Scientist: The target is the lipoyl-binding domain of Listeria monocytogenes glycine cleavage system H protein: SYVIGITDFAQDQLGDIVFVELPEVGDTVTKGDSIGSIESVKTVSDFYAPVTGKVVAVNETLEDEPELINSNPYDTGWILKLE

The starting design is a 94-residue minibinder: HREEKERELAELIRKLIRYLRRLARKPNEEDERAALRLMREMSPEEIEEIAERREERIERLEREGGRNRRRIRRLRALLRYFKYLYPIYLRLRQ

Modelled complex:
């Protein structure tokens, strides 16, 4: 399985994150598809499926605390899991 | 330096989106008042940007086809109370 998020460099480039559009558990995604978006004060950026698979988990905490991606991109700021 | 103003705006946007989502699920006067208080801390242009980003995203997803119905539904839910509250906000600014 794969844990999907963005790098520390990417969150720094985006700035203060205000909204994350998450996929749903159970969705099937194809490599290269836009599967959600990350919005900062400055811009909106799509994020894309790095592999084909099924969404088995999403980080629902990001709905209320999207800034976790800024503060902890590799820990509490994970976004979704694929299998 | 200027990031202080940007950070303050980010906090307002996050809180407002949270209230809009809550209101979409369960309308209530307390959350409406809280959302209006947050909107008063923002300019009309800043508030309109929130709606415009959701609208543009919806339009883009609609062009891509029907596999995006759930994503579109979620974005529209965020806009539902915005369209109700925005005229009230404008009146309160007078």
């Amino acid at each position: 399985s794969y844990v999907i998020g963005i790098t520390d460099f990417a969150q720094d480039q985006l700035g203060d994150i205000v909204f994350v559009e998450l996929p749903e558990v159970g969705d099937t995604v194809t490599k290269g598809d836009s599967i959600g978006s990350i919005e900062s004060v400055k811009t909106v950026s799509d994020f894309y499926a790095p592999v084909t698979g099924k969404v088995v988990a999403v980080n629902e905490t990001l709905e209320d605390e999207p800034e976790l991606i800024n503060s902890n991109p590799y820990d509490t700021g994970w976004i979704l899991k694929l299998e | 330096h200027r990031e202080e103003k940007e950070r303050e705006l980010a906090e307002l946007i996050r809180k407002l989106i949270r209230y809009l989502r809550r209101l979409a699920r369960k309308p209530n006067e307390e959350d409406e008042r809280a959302a209006l208080r947050l909107m008063r801390e923002m300019s009309p242009e800043e508030i309109e940007e929130i709606a415009e980003r959701r609208e543009e995203r919806i339009e883009r997803l609609e062009r891509e086809g029907g596999r995006n119905r759930r994503r579109i539904r979620r974005l529209r839910a965020l806009l539902r109370y915005f369209k109700y509250l925005y005229p009230i906000y404008l009146r309160l600014r007078q």

How does it sit?

Colleague: The binder's Ile13 and Ile17 (helix 1) and Leu75 and Leu78 (helix 4) cover target Val18 and Phe19. Around them, arginines from helices 1, 3 and 4 pair with the target's acidic side chains. All structures and outcomes here come from comparing computed predictions, without any measurement.

Scientist: I'm tempted to drop the candidate with arginine in place of the binder's Glu52, lysine for Arg57 and Arg60, and tryptophan for Leu75. Glu52 has no steady partner, both arginines pair with target Asp46, and Leu75 touches target Phe19. Would I miss a better binder?

Colleague: Yes, it is predicted to bind better and becomes the parent sequence. Both lysines keep target Asp46, while tryptophan spans target Phe19, Ser37 and Glu21, hydrogen-bonding to the last. Its broad ring plausibly suits this partly polar patch.

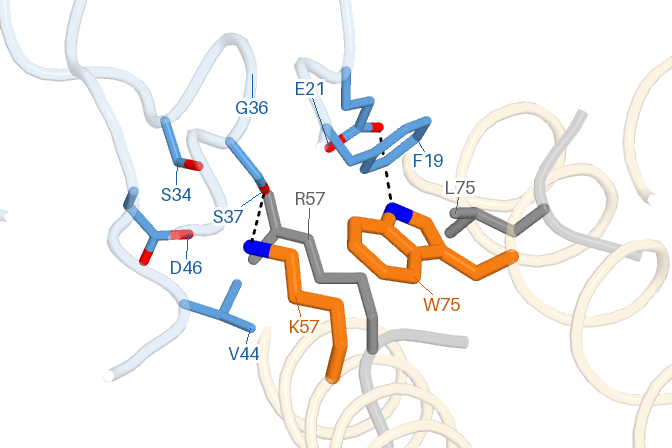
Lysine for Arg57 and tryptophan for Leu75 (old gray, new orange) near target Phe19, Glu21 and Asp46 (blue). Only one of the repeated predictions is pictured each time, with dashes for its possible hydrogen bonds; the text follows the consensus of the predictions, so the two can differ.

Scientist: How do lysine for Glu6, serine for Ala10, glutamine for Arg14 and proline for Arg53 alter the interaction? Arg14 and Arg53 bond to target backbone and to its Glu67 and Glu39, respectively.

Colleague: The predicted interaction is greatly diminished. Glutamine and proline still touch the target but lose those bonds, and proline may distort helix 3.

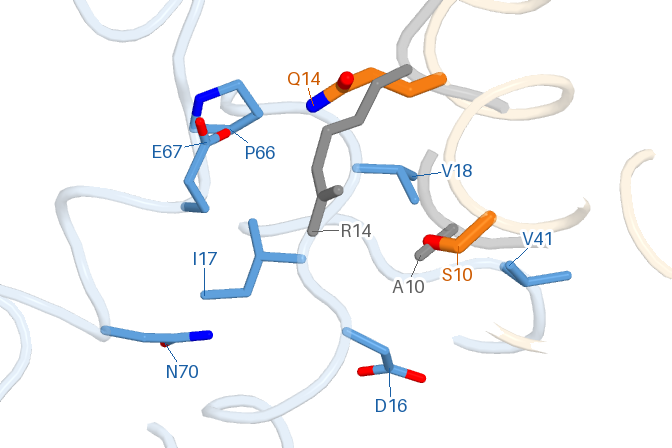
Glutamine for Arg14 and serine for Ala10 near target Asp16, Val18 and Glu67.

Scientist: Describe predicted affinity with lysine for Arg21, aspartate for Arg53, glycine for Arg70 and proline for Arg71. Each arginine pairs with target carboxylates.

Colleague: Predicted affinity falls sharply, and no reliable placement emerges. Removing so much positive charge probably undermines attraction to this acidic surface.

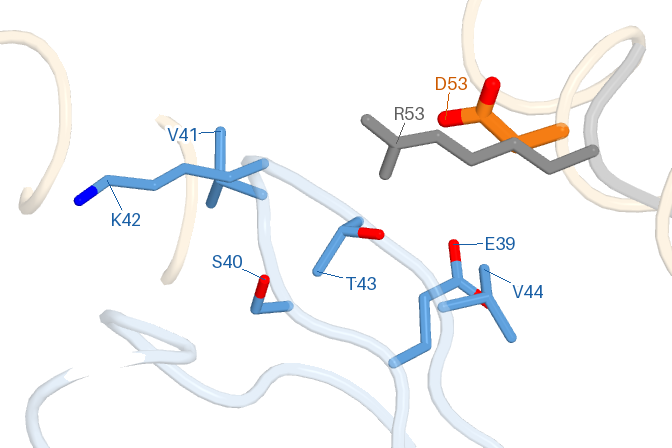
Aspartate for Arg53 near target Glu39 and Val44.

Scientist: Suppose we introduce leucine for Ile47, methionine for Glu64 and phenylalanine for Tyr86. Glu64 lies near target Asp46; the others lack steady contacts. What happens?

Colleague: Little change is predicted. Methionine only grazes target Ser34, suggesting these positions are peripheral.

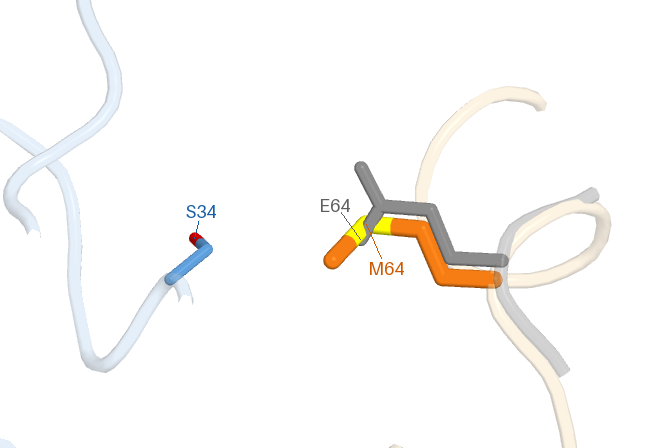
Methionine for Glu64 near target Ser34.

Scientist: Would I miss a better binder by dropping glycine for Arg14, methionine for Arg21, glutamine for Arg54 and aspartate for Trp75? The arginines pair with target Glu67, Asp64 and Glu39; tryptophan covers its Phe19.

Colleague: No, predicted binding declines steeply, with no convincing complex. Besides the loss of salt-bridging groups, aspartate probably repels target Glu21.

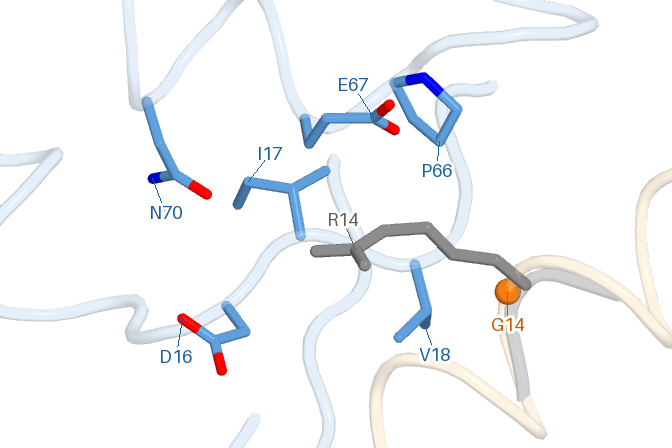
Glycine for Arg14 near target Ile17 and Glu67.

Scientist: How do lysine for Arg53, arginine for Leu78 and leucine for Phe82 alter the interaction? Arg53 grips the target's Glu39–Val44 turn, Leu78 touches its Phe19, and Phe82 has no steady partner.

Colleague: The predicted interaction is enhanced, making this the parent sequence. Lysine keeps the salt bridge and adds packing against target Glu39 and Thr43, while Arg78 still touches target Phe19. A snugger fit may help, though no substitution is isolated.

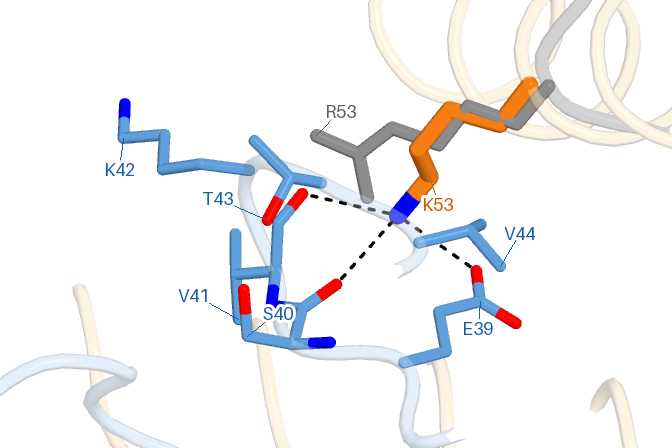
Lysine for Arg53 near target Glu39, Thr43 and Val44.

Scientist: Describe predicted affinity with glycine for Glu6, phenylalanine for Arg14 and methionine for Arg78. Arg14 bonds to target Glu67 and Ile17; Arg78 touches target Phe19.

Colleague: Predicted affinity falls. Phenylalanine and methionine both pack against the target, so Arg14's lost polar bonds are the likelier cause.

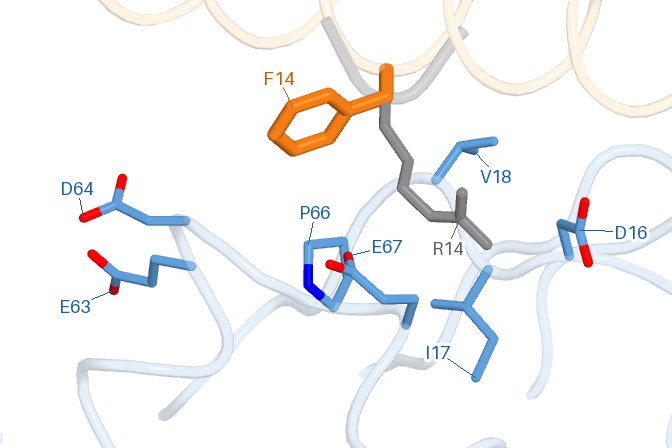
Phenylalanine for Arg14 near target Val18, Pro66 and Glu67.

Scientist: Suppose we introduce lysine for Arg7, aspartate for Ala10 and tyrosine for Glu49. Ala10 rests against target Asp16; the others make only glancing contact.

Colleague: Binding is expected to weaken greatly. Although tyrosine gains backbone hydrogen bonds, the new aspartate sits beside target Asp16 and probably repels it.

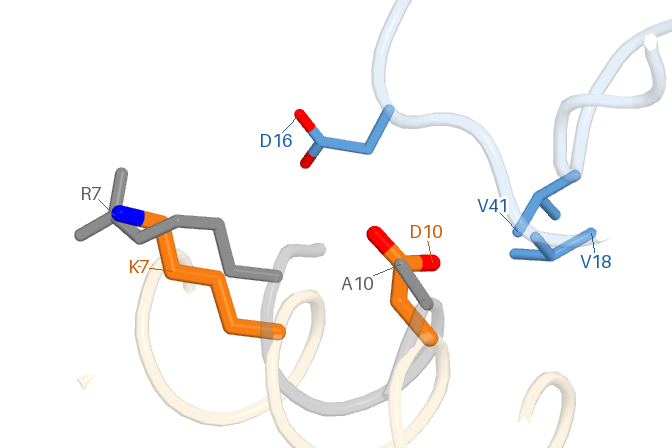
Aspartate for Ala10 and lysine for Arg7 near target Asp16.

Scientist: Would I lose a better binder by skipping tyrosine for Arg7, phenylalanine for Ile13, and glutamine for Lys57 and Arg71? Ile13 touches target Val18; the latter two pair with target Asp46 and Glu21.

Colleague: No, predicted binding declines severely, leaving the placement uncertain. Lost charge pairs and crowding by phenylalanine could both contribute.

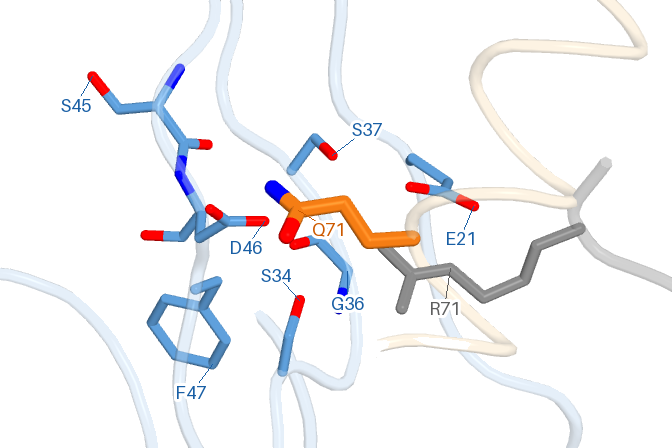
Glutamine for Arg71, overlaid on the parent's pose, near target Glu21 and Ser34.

Scientist: How do alanine for Arg21, glycine for Lys53, valine for Lys57 and histidine for Arg71 alter the interaction? The originals pair with target Asp64, Glu39, Asp46 and Glu21.

Colleague: The modelled interaction is much diminished. The binder shifts, histidine reaches target Asp46, and helix 1 loses hydrophobic contacts. Those salt bridges probably hold it in register.

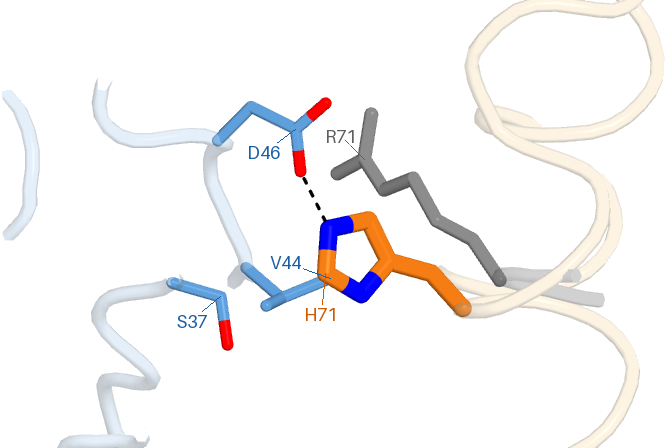
Histidine for Arg71, with the parent overlaid on the new pose, near target Asp46.

Scientist: Describe predicted affinity with serine for Glu6, tryptophan for Lys53 and leucine for Arg78. Lys53 bonds to the target's turn; Arg78 touches its Phe19.

Colleague: Predicted affinity falls. Tryptophan covers the turn without lysine's polar bonds, and leucine loses target Phe19. Bulk apparently cannot replace those bonds.

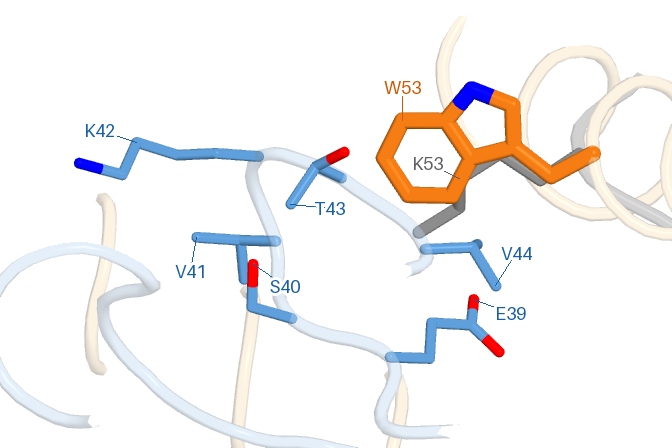
Tryptophan for Lys53 near target Glu39 through Val44.

Scientist: Suppose we introduce leucine for Ala10, glutamine for Arg71 and lysine for Arg78, which currently contact target Asp16, Glu21 and Phe19.

Colleague: Binding is predicted to weaken drastically, with no dependable arrangement. Leucine may crowd the interface, and glutamine cannot form a salt bridge.

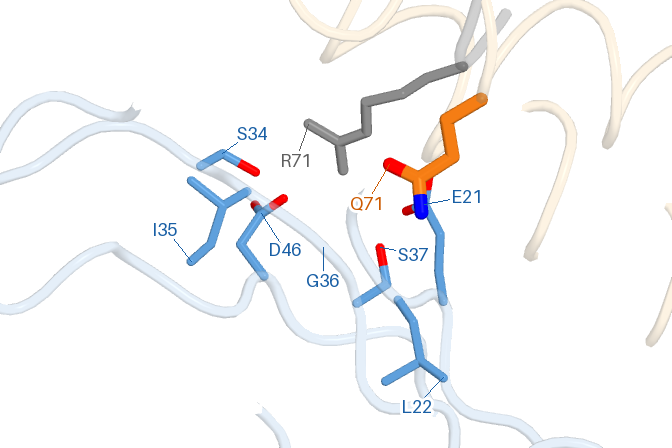
Glutamine for Arg71, overlaid on the parent's pose, near target Glu21 and Ser34.

Scientist: I'm tempted to drop asparagine for Leu9 and Lys53, serine for Arg18 and phenylalanine for Arg54. Arg18 pairs with target Asp64, and the binder's Lys53 and Arg54 share target Glu39. Would I miss anything?

Colleague: No, predicted binding declines sharply and the docking is unclear, plausibly because two helices lose charged anchors.

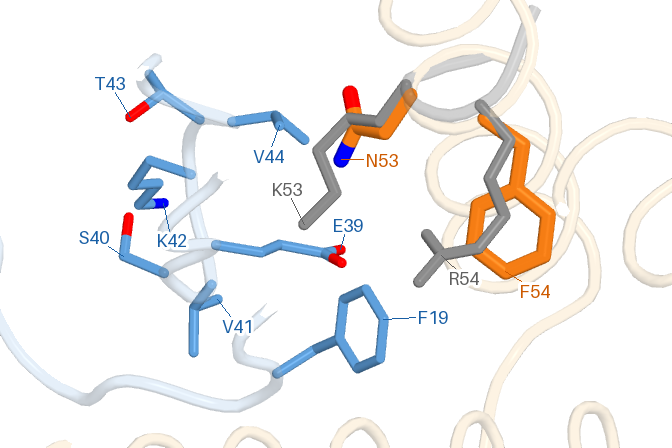
Asparagine for Lys53 and phenylalanine for Arg54, overlaid on the parent's pose, near target Glu39.

Scientist: How do glutamine for Glu6, leucine for Ile13, histidine for Lys60 and valine for Arg70 alter the interaction? Ile13 touches target Val18 and Val41; the latter two pair with target Asp46 and Asp27.

Colleague: The predicted interaction is essentially unaltered, so the parent sequence stays. Leucine keeps the packing, histidine hydrogen-bonds to target Asp46, and valine loses contact, suggesting Arg70 is dispensable.

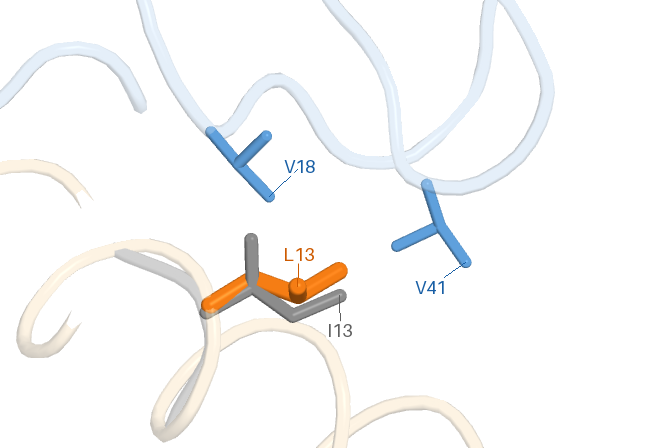
Leucine for Ile13 near target Val18 and Val41.

Scientist: Describe predicted affinity with phenylalanine for Leu9 and Lys60, arginine for Lys53 and alanine for Arg71. The lysines pair with target Asp46 and Glu39; Arg71 bonds to target Glu21 and Ser34.

Colleague: Predicted affinity falls steeply. Arg53 still bonds to the turn, so the salt bridges lost at binder positions 60 and 71 seem likelier causes.

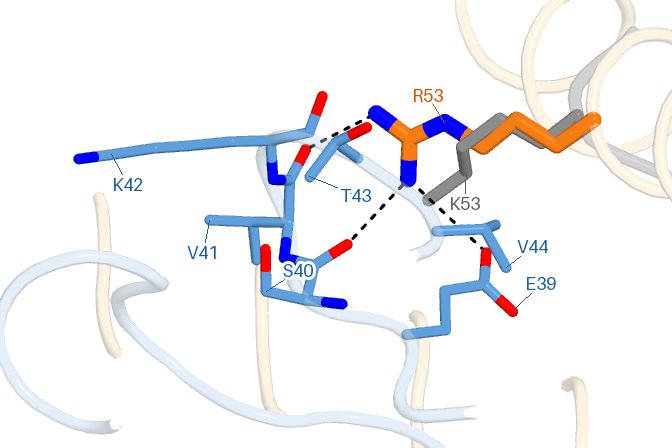
Arginine for Lys53 near target Glu39 through Val44.

Scientist: Suppose we introduce alanine for Glu49, methionine for Lys53 and arginine for Trp75. Lys53 grips the target's turn; Trp75 covers its Phe19 and Val44.

Colleague: Binding is expected to weaken. Arginine pairs with target Glu21 and Glu39, but apparently cannot offset losing tryptophan's packing and lysine's polar bonds.

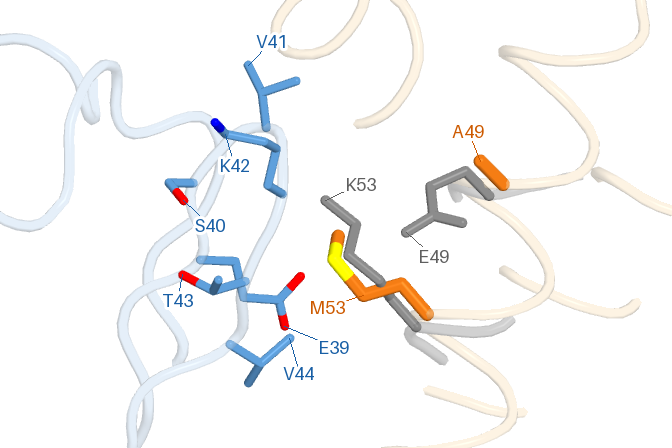
Methionine for Lys53 and alanine for Glu49 near target Glu39 and Lys42.

Scientist: Would I miss a better binder by dropping glycine for Ala10, leucine for Arg14, glutamine for Lys60 and methionine for Arg71? The originals contact target Asp16, Glu67, Asp46 and Glu21.

Colleague: No, predicted binding declines greatly, without a trustworthy placement. Lost charges probably matter, and glycine may loosen helix 1.

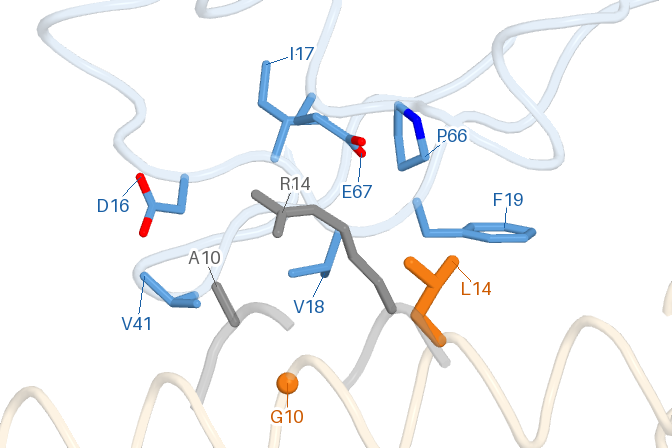
Leucine for Arg14 and glycine for Ala10 near target Asp16 and Glu67.

Scientist: Which design is best overall?

Colleague: The one carrying Arg52, Lys53, Lys57, Lys60, Trp75, Arg78 and Leu82, predicted to bind far better than the start: HREEKERELAELIRKLIRYLRRLARKPNEEDERAALRLMREMSPEEIEEIARKREEKIEKLEREGGRNRRRIRRWRARLRYLKYLYPIYLRLRQ

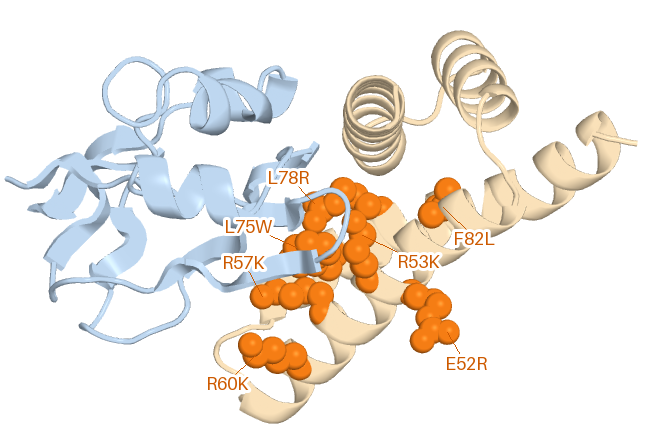
The final complex, with the target pale blue, the binder pale orange and substituted side chains as orange spheres.

Scientist: What does this target want from a binder?

Colleague: The predictions favor hydrophobic cover over target Val18 and Phe19, from aliphatic residues at binder positions 13 and 17 and tryptophan at 75. Around that, they favor positive side chains that also hydrogen-bond, especially the binder's Arg14, Lys53 and Arg71, supported by Arg18, Arg21, Arg54 and Lys57. They disfavor neutralizing those anchors, replacing the binder's small Ala10, or facing target carboxylates with more acid. Since the substitutions come in groups, each position's share remains an inference.